# Reading a nanobody interface on a DUF2789 protein

The surface this nanobody covers is mostly helical, with acidic and polar side chains lying beside small hydrophobic patches. It belongs to a DUF2789 domain-containing protein from Gammaproteobacteria.

Target sequence: MDTTKANLNTLFEQLGMASDPVSISHFIQGYHLDADTPIEAAGFWSQAQADFLKEGRCSDGEWSEIIDQLDTLLHKN

Starting nanobody: QVQLVESGGGLVQAGGSLRLSCAASGSIGWINLMGWYRQAPGKQRELVAVIFSNGETLYGDFVKGRFTISRGNAKNTVYLQMNSLSVEDTAVYYCAALIRIGSDRNKTYWGQGTQVTVSS

Modelled complex:
Amino acid sequence: MDTTKANLNTLFEQLGMASDPVSISHFIQGYHLDADTPIEAAGFWSQAQADFLKEGRCSDGEWSEIIDQLDTLLHKN
Amino acid sequence: QVQLVESGGGLVQAGGSLRLSCAASGSIGWINLMGWYRQAPGKQRELVAVIFSNGETLYGDFVKGRFTISRGNAKNTVYLQMNSLSVEDTAVYYCAALIRIGSDRNKTYWGQGTQVTVSS
């Protein structure tokens, strides 16, 4: 059982990115996903980041809900 | 089916305030987040504010403390209080929600949009 709480802050930590609210807002504002691009396929991820997102999104675990949040925030339409 | 209905838009003088409302109806299920985006002519849609199921909020950088998102008692309604409006805030404001219904995965729903026009 993973004791790490899954939320947007901890997702950014898992991805190795700055995870304070201002940094998260800047990230979302600075990137855009076309409607046909799944979040794990975006060109700005490292391979390790993309692999984590793909695995976490396909699992029934806590991360899938949080990855869906980020997906929504980045698609913007 | 889920429907998001925005209200509260209109014309307002610079420096003024507006309060937008968005109500979700239909087969609501579990609301993961609700929030507001805006789109001015010729620009990309941008995040204004979102409130998550746990009550935490996130705001776009341009908001700078002028707007406040809140959730109604029924939890299927969100409000956006917009203060100190400027002409740069003129846009169509869209309600968005991430909702899980039954065994389905989360799905994003969008409202039709409400026009906010700020005159100098």
């Amino acid at each position: 059982m993973d004791t790490t709480k899954a939320n947007l802050n901890t997702l950014f930590e898992q991805l190795g990115m700055a995870s304070d609210p201002v940094s998260i807002s800047h990230f979302i504002q600075g990137y855009h996903l076309d409607a046909d691009t799944p979040i794990e396929a975006a060109g700005f991820w490292s391979q390790a980041q993309a692999d984590f997102l793909k695995e976490g999104r396909c699992s029934d675990g806590e991360w899938s809900e949080i990855i869906d949040q980020l997906d929504t925030l980045l698609h913007k339409n | 089916q889920v429907q998001l209905v925005e209200s509260g838009g209109g014309l307002v003088q610079a420096g003024g305030s507006l309060r937008l409302s968005c109500a979700a109806s239909g087969s609501i299920g579990w609301i993961n987040l609700m929030g507001w985006y805006r789109q001015a002519p010729g620009k990309q849609r941008e995040l204004v504010a979102v409130i998550f199921s746990n009550g935490e909020t996130l705001y776009g950088d341009f908001v700078k403390g002028r707007f406040t998102i809140s959730r109604g008692n029924a939890k299927n309604t969100v409000y956006l209080q917009m203060n100190s409006l400027s002409v740069e805030d003129t846009a169509v404001y869209y309600c968005a929600a991430l909702i899980r219904i039954g065994s389905d995965r989360n799905k994003t729903y969008w409202g039709q949009g409400t026009q906010v026009t700020v005159s100098s």

Every structure and binding effect here is computed, and none is measured at the bench. Residues are numbered sequentially along each chain, not by an antibody scheme. Each variant mutates the current lead, initially the starting nanobody, and is compared with it.

## 1. N106Y

Q: Binder Asn106, in CDR3, hydrogen-bonds to target Glu65 and Asp68. Which way does predicted affinity move with N106Y?

A: Sharply downward. No reliable bound structure emerges, perhaps because a bulky ring cannot fit where the small amide sits.

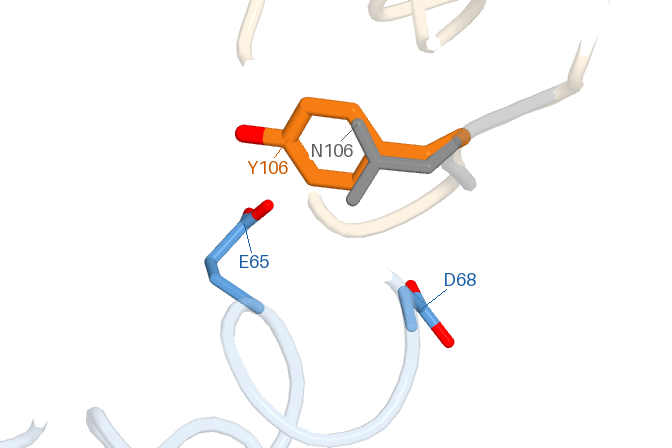
N106Y overlaid on the lead's pose, with the old side chain gray, the new one orange, and target Glu65 and Asp68 blue. Each close-up shows one of several predicted models, with close polar atoms joined by dashes; the text counts only contacts that most of the models share.

## 2. L58M

Q: Binder Leu58, in CDR2, rests against target Pro21 and Ile24. What is the predicted effect of L58M on binding?

A: Negative, strongly so, and the binder's placement becomes uncertain. Methionine is also hydrophobic, so leucine's branched shape probably matters.

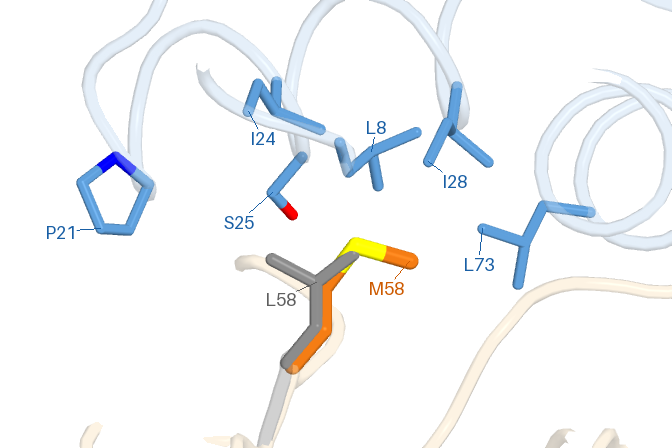
L58M overlaid on the lead's pose, near target Pro21, Ile24 and Ile28.

## 3. L33Y

Q: Binder Leu33, in CDR1, touches target Gln69. Is L33Y enhancing, neutral or detrimental for modelled affinity?

A: Detrimental. The new contacts cannot be trusted, but tyrosine may be too large or too polar here.

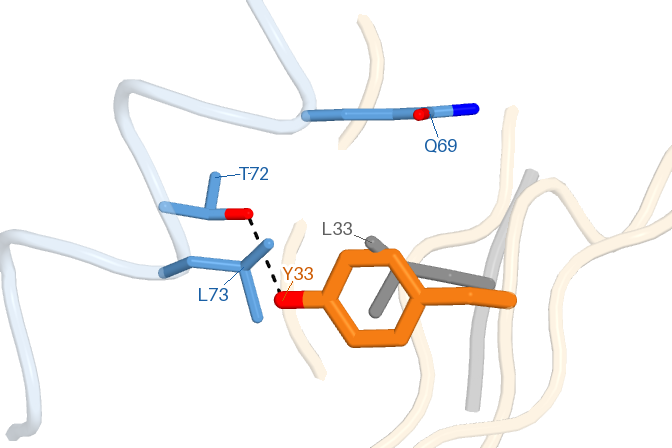
L33Y beside target Gln69, Thr72 and Leu73.

## 4. N32H+L58Y

Q: Binder Asn32, in CDR1, hydrogen-bonds to target Glu65 and Gln69, while binder Leu58 covers target Pro21 and Ile24. Where does N32H+L58Y belong: stronger binder, weaker binder or no change?

A: A much weaker predicted binder, with no convincing placement. Either new ring could be responsible.

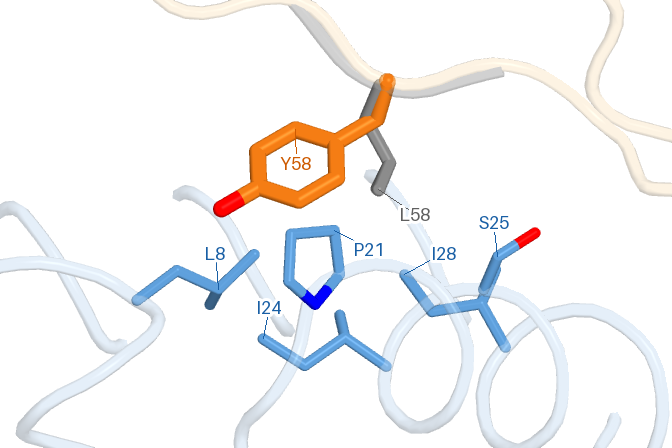
L58Y overlaid on the lead's pose, near target Pro21 and Ile24.

## 5. F52H

Q: Binder Phe52, in CDR2, lies against target Gln69 and Leu73. Does F52H show enhanced predicted affinity over the current lead?

A: No, diminished, and the binding geometry is unclear. Histidine may keep much of a ring's bulk while offering poorer hydrophobic contact.

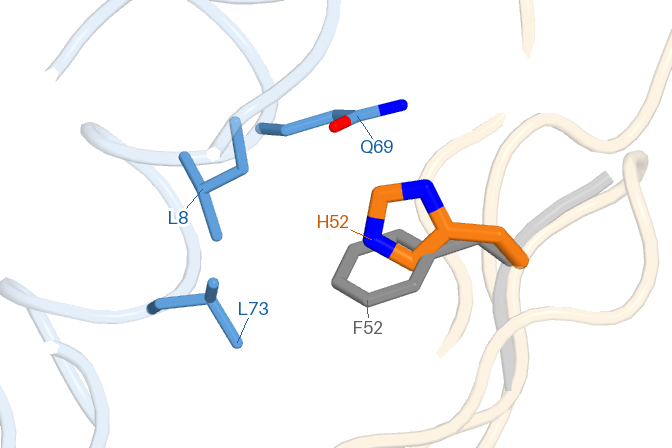
F52H overlaid on the lead's pose, near target Leu8, Gln69 and Leu73.

## 6. F52W

Q: F52W enlarges that same ring beside target Gln69 and Leu73. Which direction does computed affinity take?

A: Steeply downward. The model settles on no dependable complex, possibly because there is too little room for tryptophan.

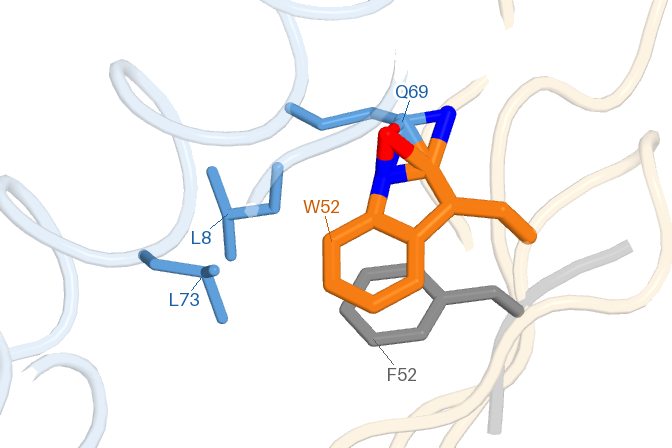
F52W beside target Leu8, Gln69 and Leu73.

## 7. V50M

Q: Binder Val50, in CDR2, touches target Leu73. How does V50M affect predicted binding?

A: Negatively, by a wide margin. The bound arrangement is uncertain, though a longer side chain plausibly crowds this contact. The starting nanobody remains the current lead.

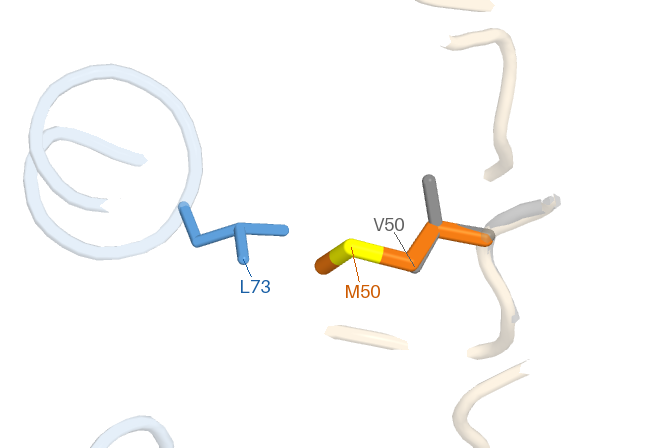
V50M overlaid on the lead's pose, near target Leu73.

## 8. L98M+D104R

Q: In the binder's CDR3, Leu98 meets target Asp68 and Gln69, while Asp104 has no consistent partner. Is L98M+D104R enhancing, neutral or detrimental?

A: Enhancing, in the prediction, and both mutations carry forward. Met98 keeps leucine's contacts and adds target Thr72. Arg104 forms a salt bridge with target Asp60 and a hydrogen bond to the backbone of target Ser59. Trading a negative charge for a positive one should suit an acidic surface, but the two contributions cannot be separated.

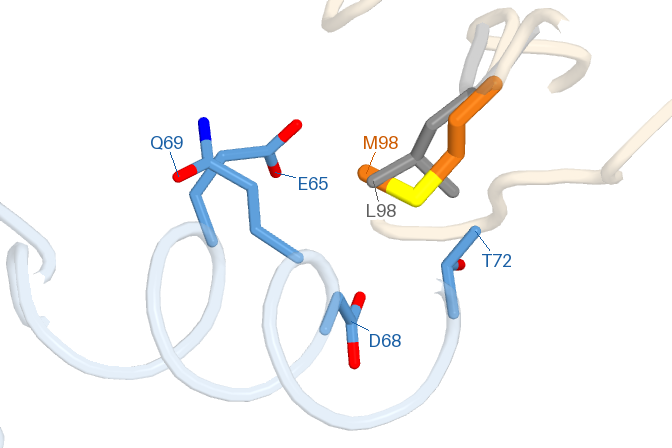
L98M beside target Asp68, Gln69 and Thr72.

## 9. N32L

Q: Binder Asn32 touches and hydrogen-bonds to target Glu65 and Gln69. Does N32L give a stronger binder, a weaker binder or no change?

A: A stronger predicted binder, which becomes the current lead. Leu32 lies along target Glu65, Asp68 and Gln69, and its backbone hydrogen-bonds to the last of these. Binder Trp30 and Ser53 gain hydrogen bonds to target Glu65, and binder Leu33 reaches target Leu73, although binder Tyr37 and Met98 lose contacts. Leucine probably covers the carbon portions of the polar side chains while its neighbours satisfy their tips.

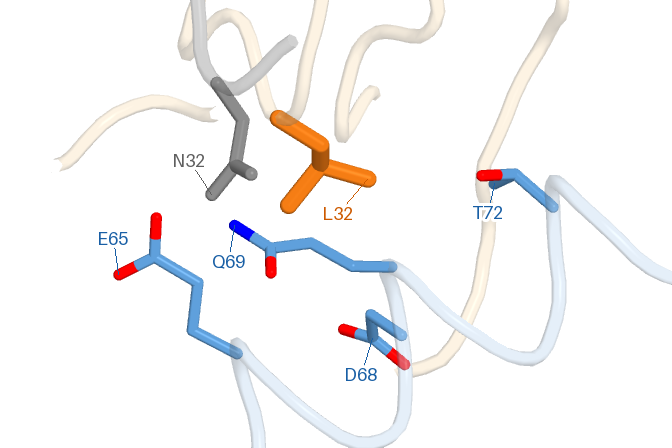
N32L beside target Glu65, Asp68 and Gln69.

## 10. L32V+S53G

Q: Binder Leu32 contacts target Glu65, Asp68 and Gln69, and CDR2's Ser53 hydrogen-bonds to target Glu65 and Gln69. Does L32V+S53G enhance modelled affinity?

A: No, it is greatly diminished, with no trustworthy pose. Valine has less reach and glycine lacks serine's hydroxyl, so either loss might matter.

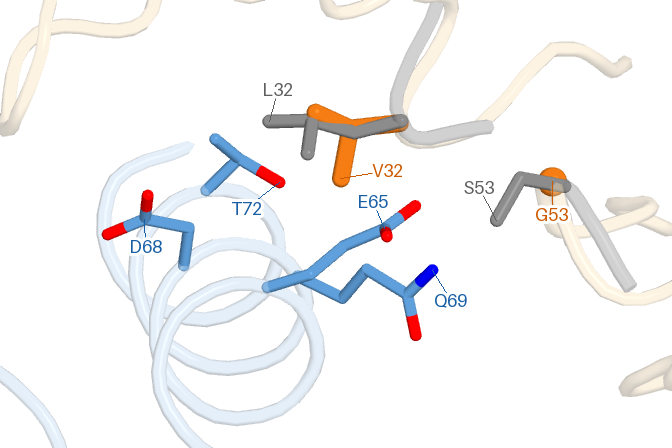
L32V+S53G overlaid on the lead's pose, near target Glu65, Asp68 and Gln69.

## 11. N106K

Q: Binder Asn106 now touches target Asp68 and Thr72 and hydrogen-bonds to target Asp71. Where does predicted affinity go with N106K?

A: Far downward, even though Lys106 forms a salt bridge with target Asp71. Its contact with target Asp68 disappears, and binder Leu32 and Met98 lose packing against target Gln69 and Leu73, respectively. The longer side chain may disturb the fit more than the salt bridge and new hydrogen bonds elsewhere can repay.

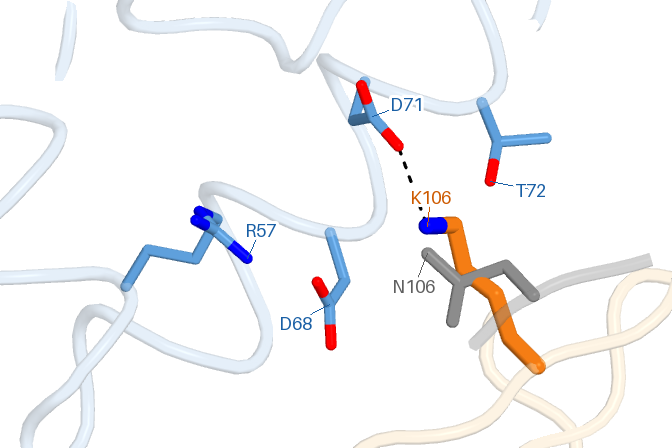
N106K beside target Asp68, Asp71 and Thr72.

## 12. R100K

Q: Binder Arg100, in CDR3, forms a salt bridge with target Asp68. What is the computed effect of R100K?

A: Neutral. Lysine makes the same bridge, suggesting that positive charge matters more than exact shape. The current lead keeps arginine.

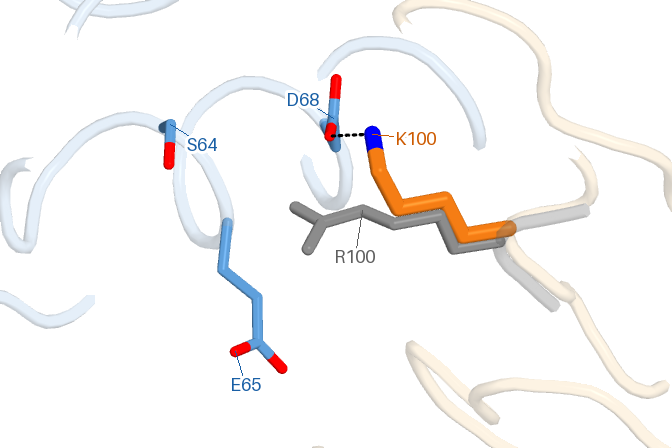
R100K beside target Ser64, Glu65 and Asp68.

## 13. L58G+R100F

Q: Binder Leu58 sits on target Pro21 and Ile24, and binder Arg100 pairs with target Asp68. Is L58G+R100F enhancing, neutral or detrimental for predicted affinity?

A: Severely detrimental, leaving the complex poorly defined. A hydrophobic side chain and a positive charge vanish together, so neither can be singled out.

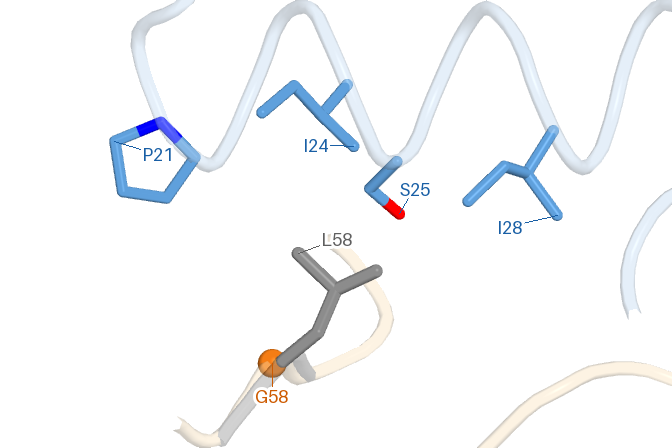
L58G overlaid on the lead's pose, near target Pro21 and Ile24.

## 14. Y59Q

Q: Binder Tyr59, in CDR2, hydrogen-bonds through its backbone to target Ser25. Which bin fits Y59Q: stronger, weaker or no change?

A: Essentially no predicted change, so tyrosine stays. Gln59 keeps the backbone bond, which probably explains the tolerance. Elsewhere, binder Leu58 gains contact with target Ser25 while binder Tyr37 loses target Lys76.

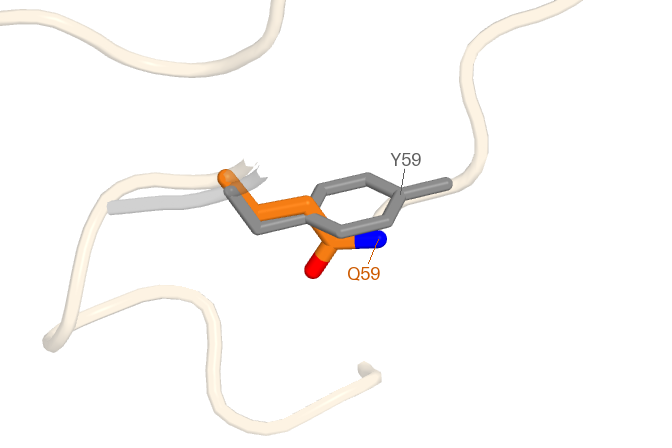
Y59Q, with no target residue near enough to draw.

## 15. L33H

Q: Binder Leu33 now leans on target Leu73. Does L33H improve on the current lead's modelled affinity?

A: No, it is much diminished. No clear binding mode emerges, and polar histidine is likely a poor partner for the target's leucine.

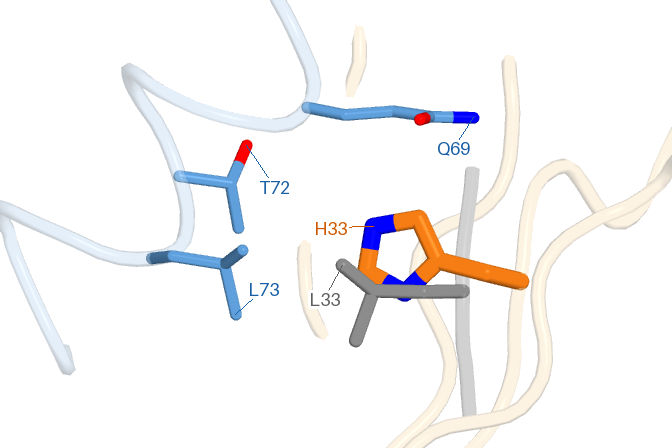
L33H beside target Gln69, Thr72 and Leu73.

## 16. F52T

Q: Binder Phe52 now contacts target Leu8, Gln69 and Leu73. Which way does F52T move predicted affinity?

A: Upward, making this variant the current lead. Thr52 itself touches only target Gln69, but its neighbours gain. Binder Val50 meets target Leu73, binder Asn54 hydrogen-bonds to target Gln69, and binder Glu56 bonds to the backbone of target Leu8. Some packing against target His26 and Lys76 is lost. Removing the ring may let the rest of CDR2 settle closer, which would also fit the histidine and tryptophan results.

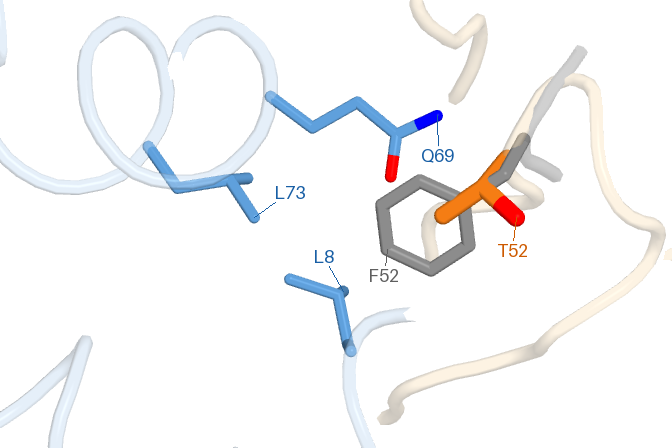
F52T beside target Leu8, Gln69 and Leu73.

## 17. E56F

Q: Binder Glu56, in CDR2, touches target Asn7 and Leu8 and hydrogen-bonds to the backbone of target Leu8 and Asn9. What is E56F's predicted effect?

A: Negative, and heavily so. Phe56 contacts target Leu8, Asn9, Pro21 and Ile24, but the hydrogen bonds are gone, and binder Leu32 and Met98 lose packing. Extra hydrophobic contact apparently cannot replace a polar anchor.

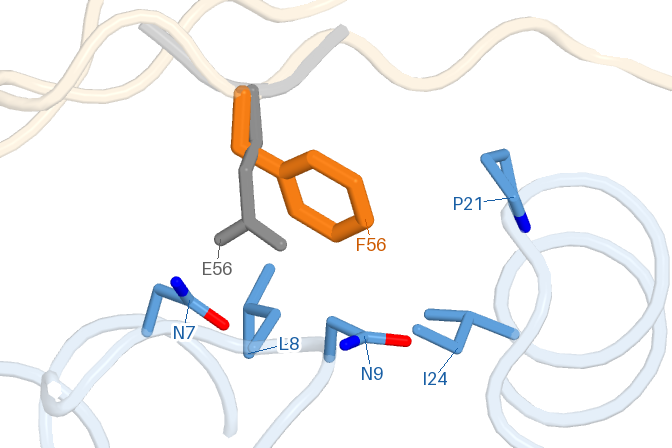
E56F beside target Leu8, Asn9, Pro21 and Ile24.

## 18. W30Y

Q: Binder Trp30, in CDR1, rests against target Glu65 and hydrogen-bonds to it. Is W30Y enhancing, neutral or detrimental for computed affinity?

A: Neutral, and tryptophan stays. Tyrosine makes both kinds of contact, so either aromatic donor seems adequate, although binder Arg100 loses a hydrogen bond to the backbone of target Ser64.

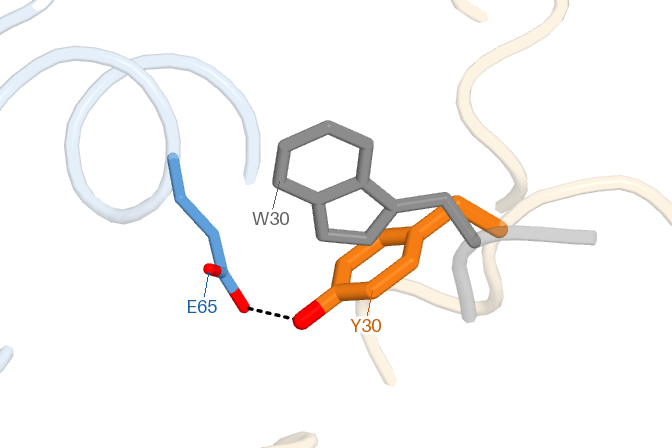
W30Y beside target Glu65.

## 19. L33Q+Y59N

Q: Binder Leu33 touches target Gln69 and Leu73, and binder Tyr59's backbone bonds to target Ser25. Is L33Q+Y59N a stronger binder, a weaker one or unchanged?

A: Far weaker by prediction, with no reliable structure to inspect. Earlier variants make the loss of leucine the likelier cause, but this pair does not isolate it.

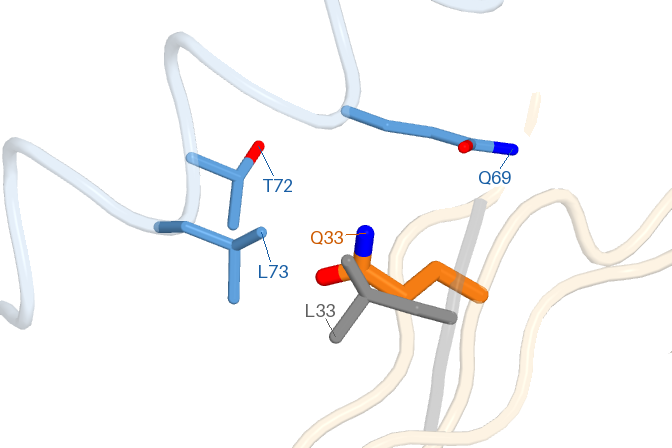
L33Q beside target Gln69, Thr72 and Leu73.

## What this target wants from a binder

The best design overall carries N32L+F52T+L98M+D104R. Its predicted binding is far better than the starting nanobody's, and its interface is modelled with moderate confidence.

Final sequence: QVQLVESGGGLVQAGGSLRLSCAASGSIGWILLMGWYRQAPGKQRELVAVITSNGETLYGDFVKGRFTISRGNAKNTVYLQMNSLSVEDTAVYYCAAMIRIGSRRNKTYWGQGTQVTVSS

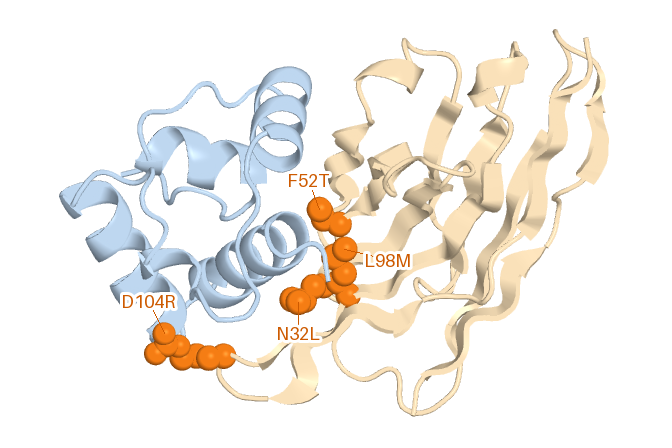
The whole final complex, with the target pale blue, the binder pale orange and side chains that differ from the start as orange spheres.

For packing, the predictions favor aliphatic side chains of the appropriate shape. Binder Leu32, Leu33 and Val50 cover the helix around target Gln69 and Leu73, while binder Leu58 covers target Pro21 and Ile24. At binder position 52, small threonine is preferred, apparently because it lets its neighbours engage.

Around the acidic patch, they favor a positive charge at binder position 100 for target Asp68, compact asparagine at binder 106 for target Asp68 and Asp71, and an aromatic hydrogen-bond donor at binder 30 for target Glu65. Elsewhere, binder Glu56 supplies a polar anchor to the target's backbone. Binder Met98 and Arg104 are supported only as a pair. In the final model, the first touches target Thr72 and Leu73, and the second target Arg57 and Cys58.

The predictions disfavor larger side chains at binder positions 50 and 106, rings at 52, polar replacements at 33, phenylalanine at 56 and even a conservative methionine at 58. A new salt bridge or hydrophobic contact seems to help only when the surrounding interface still fits.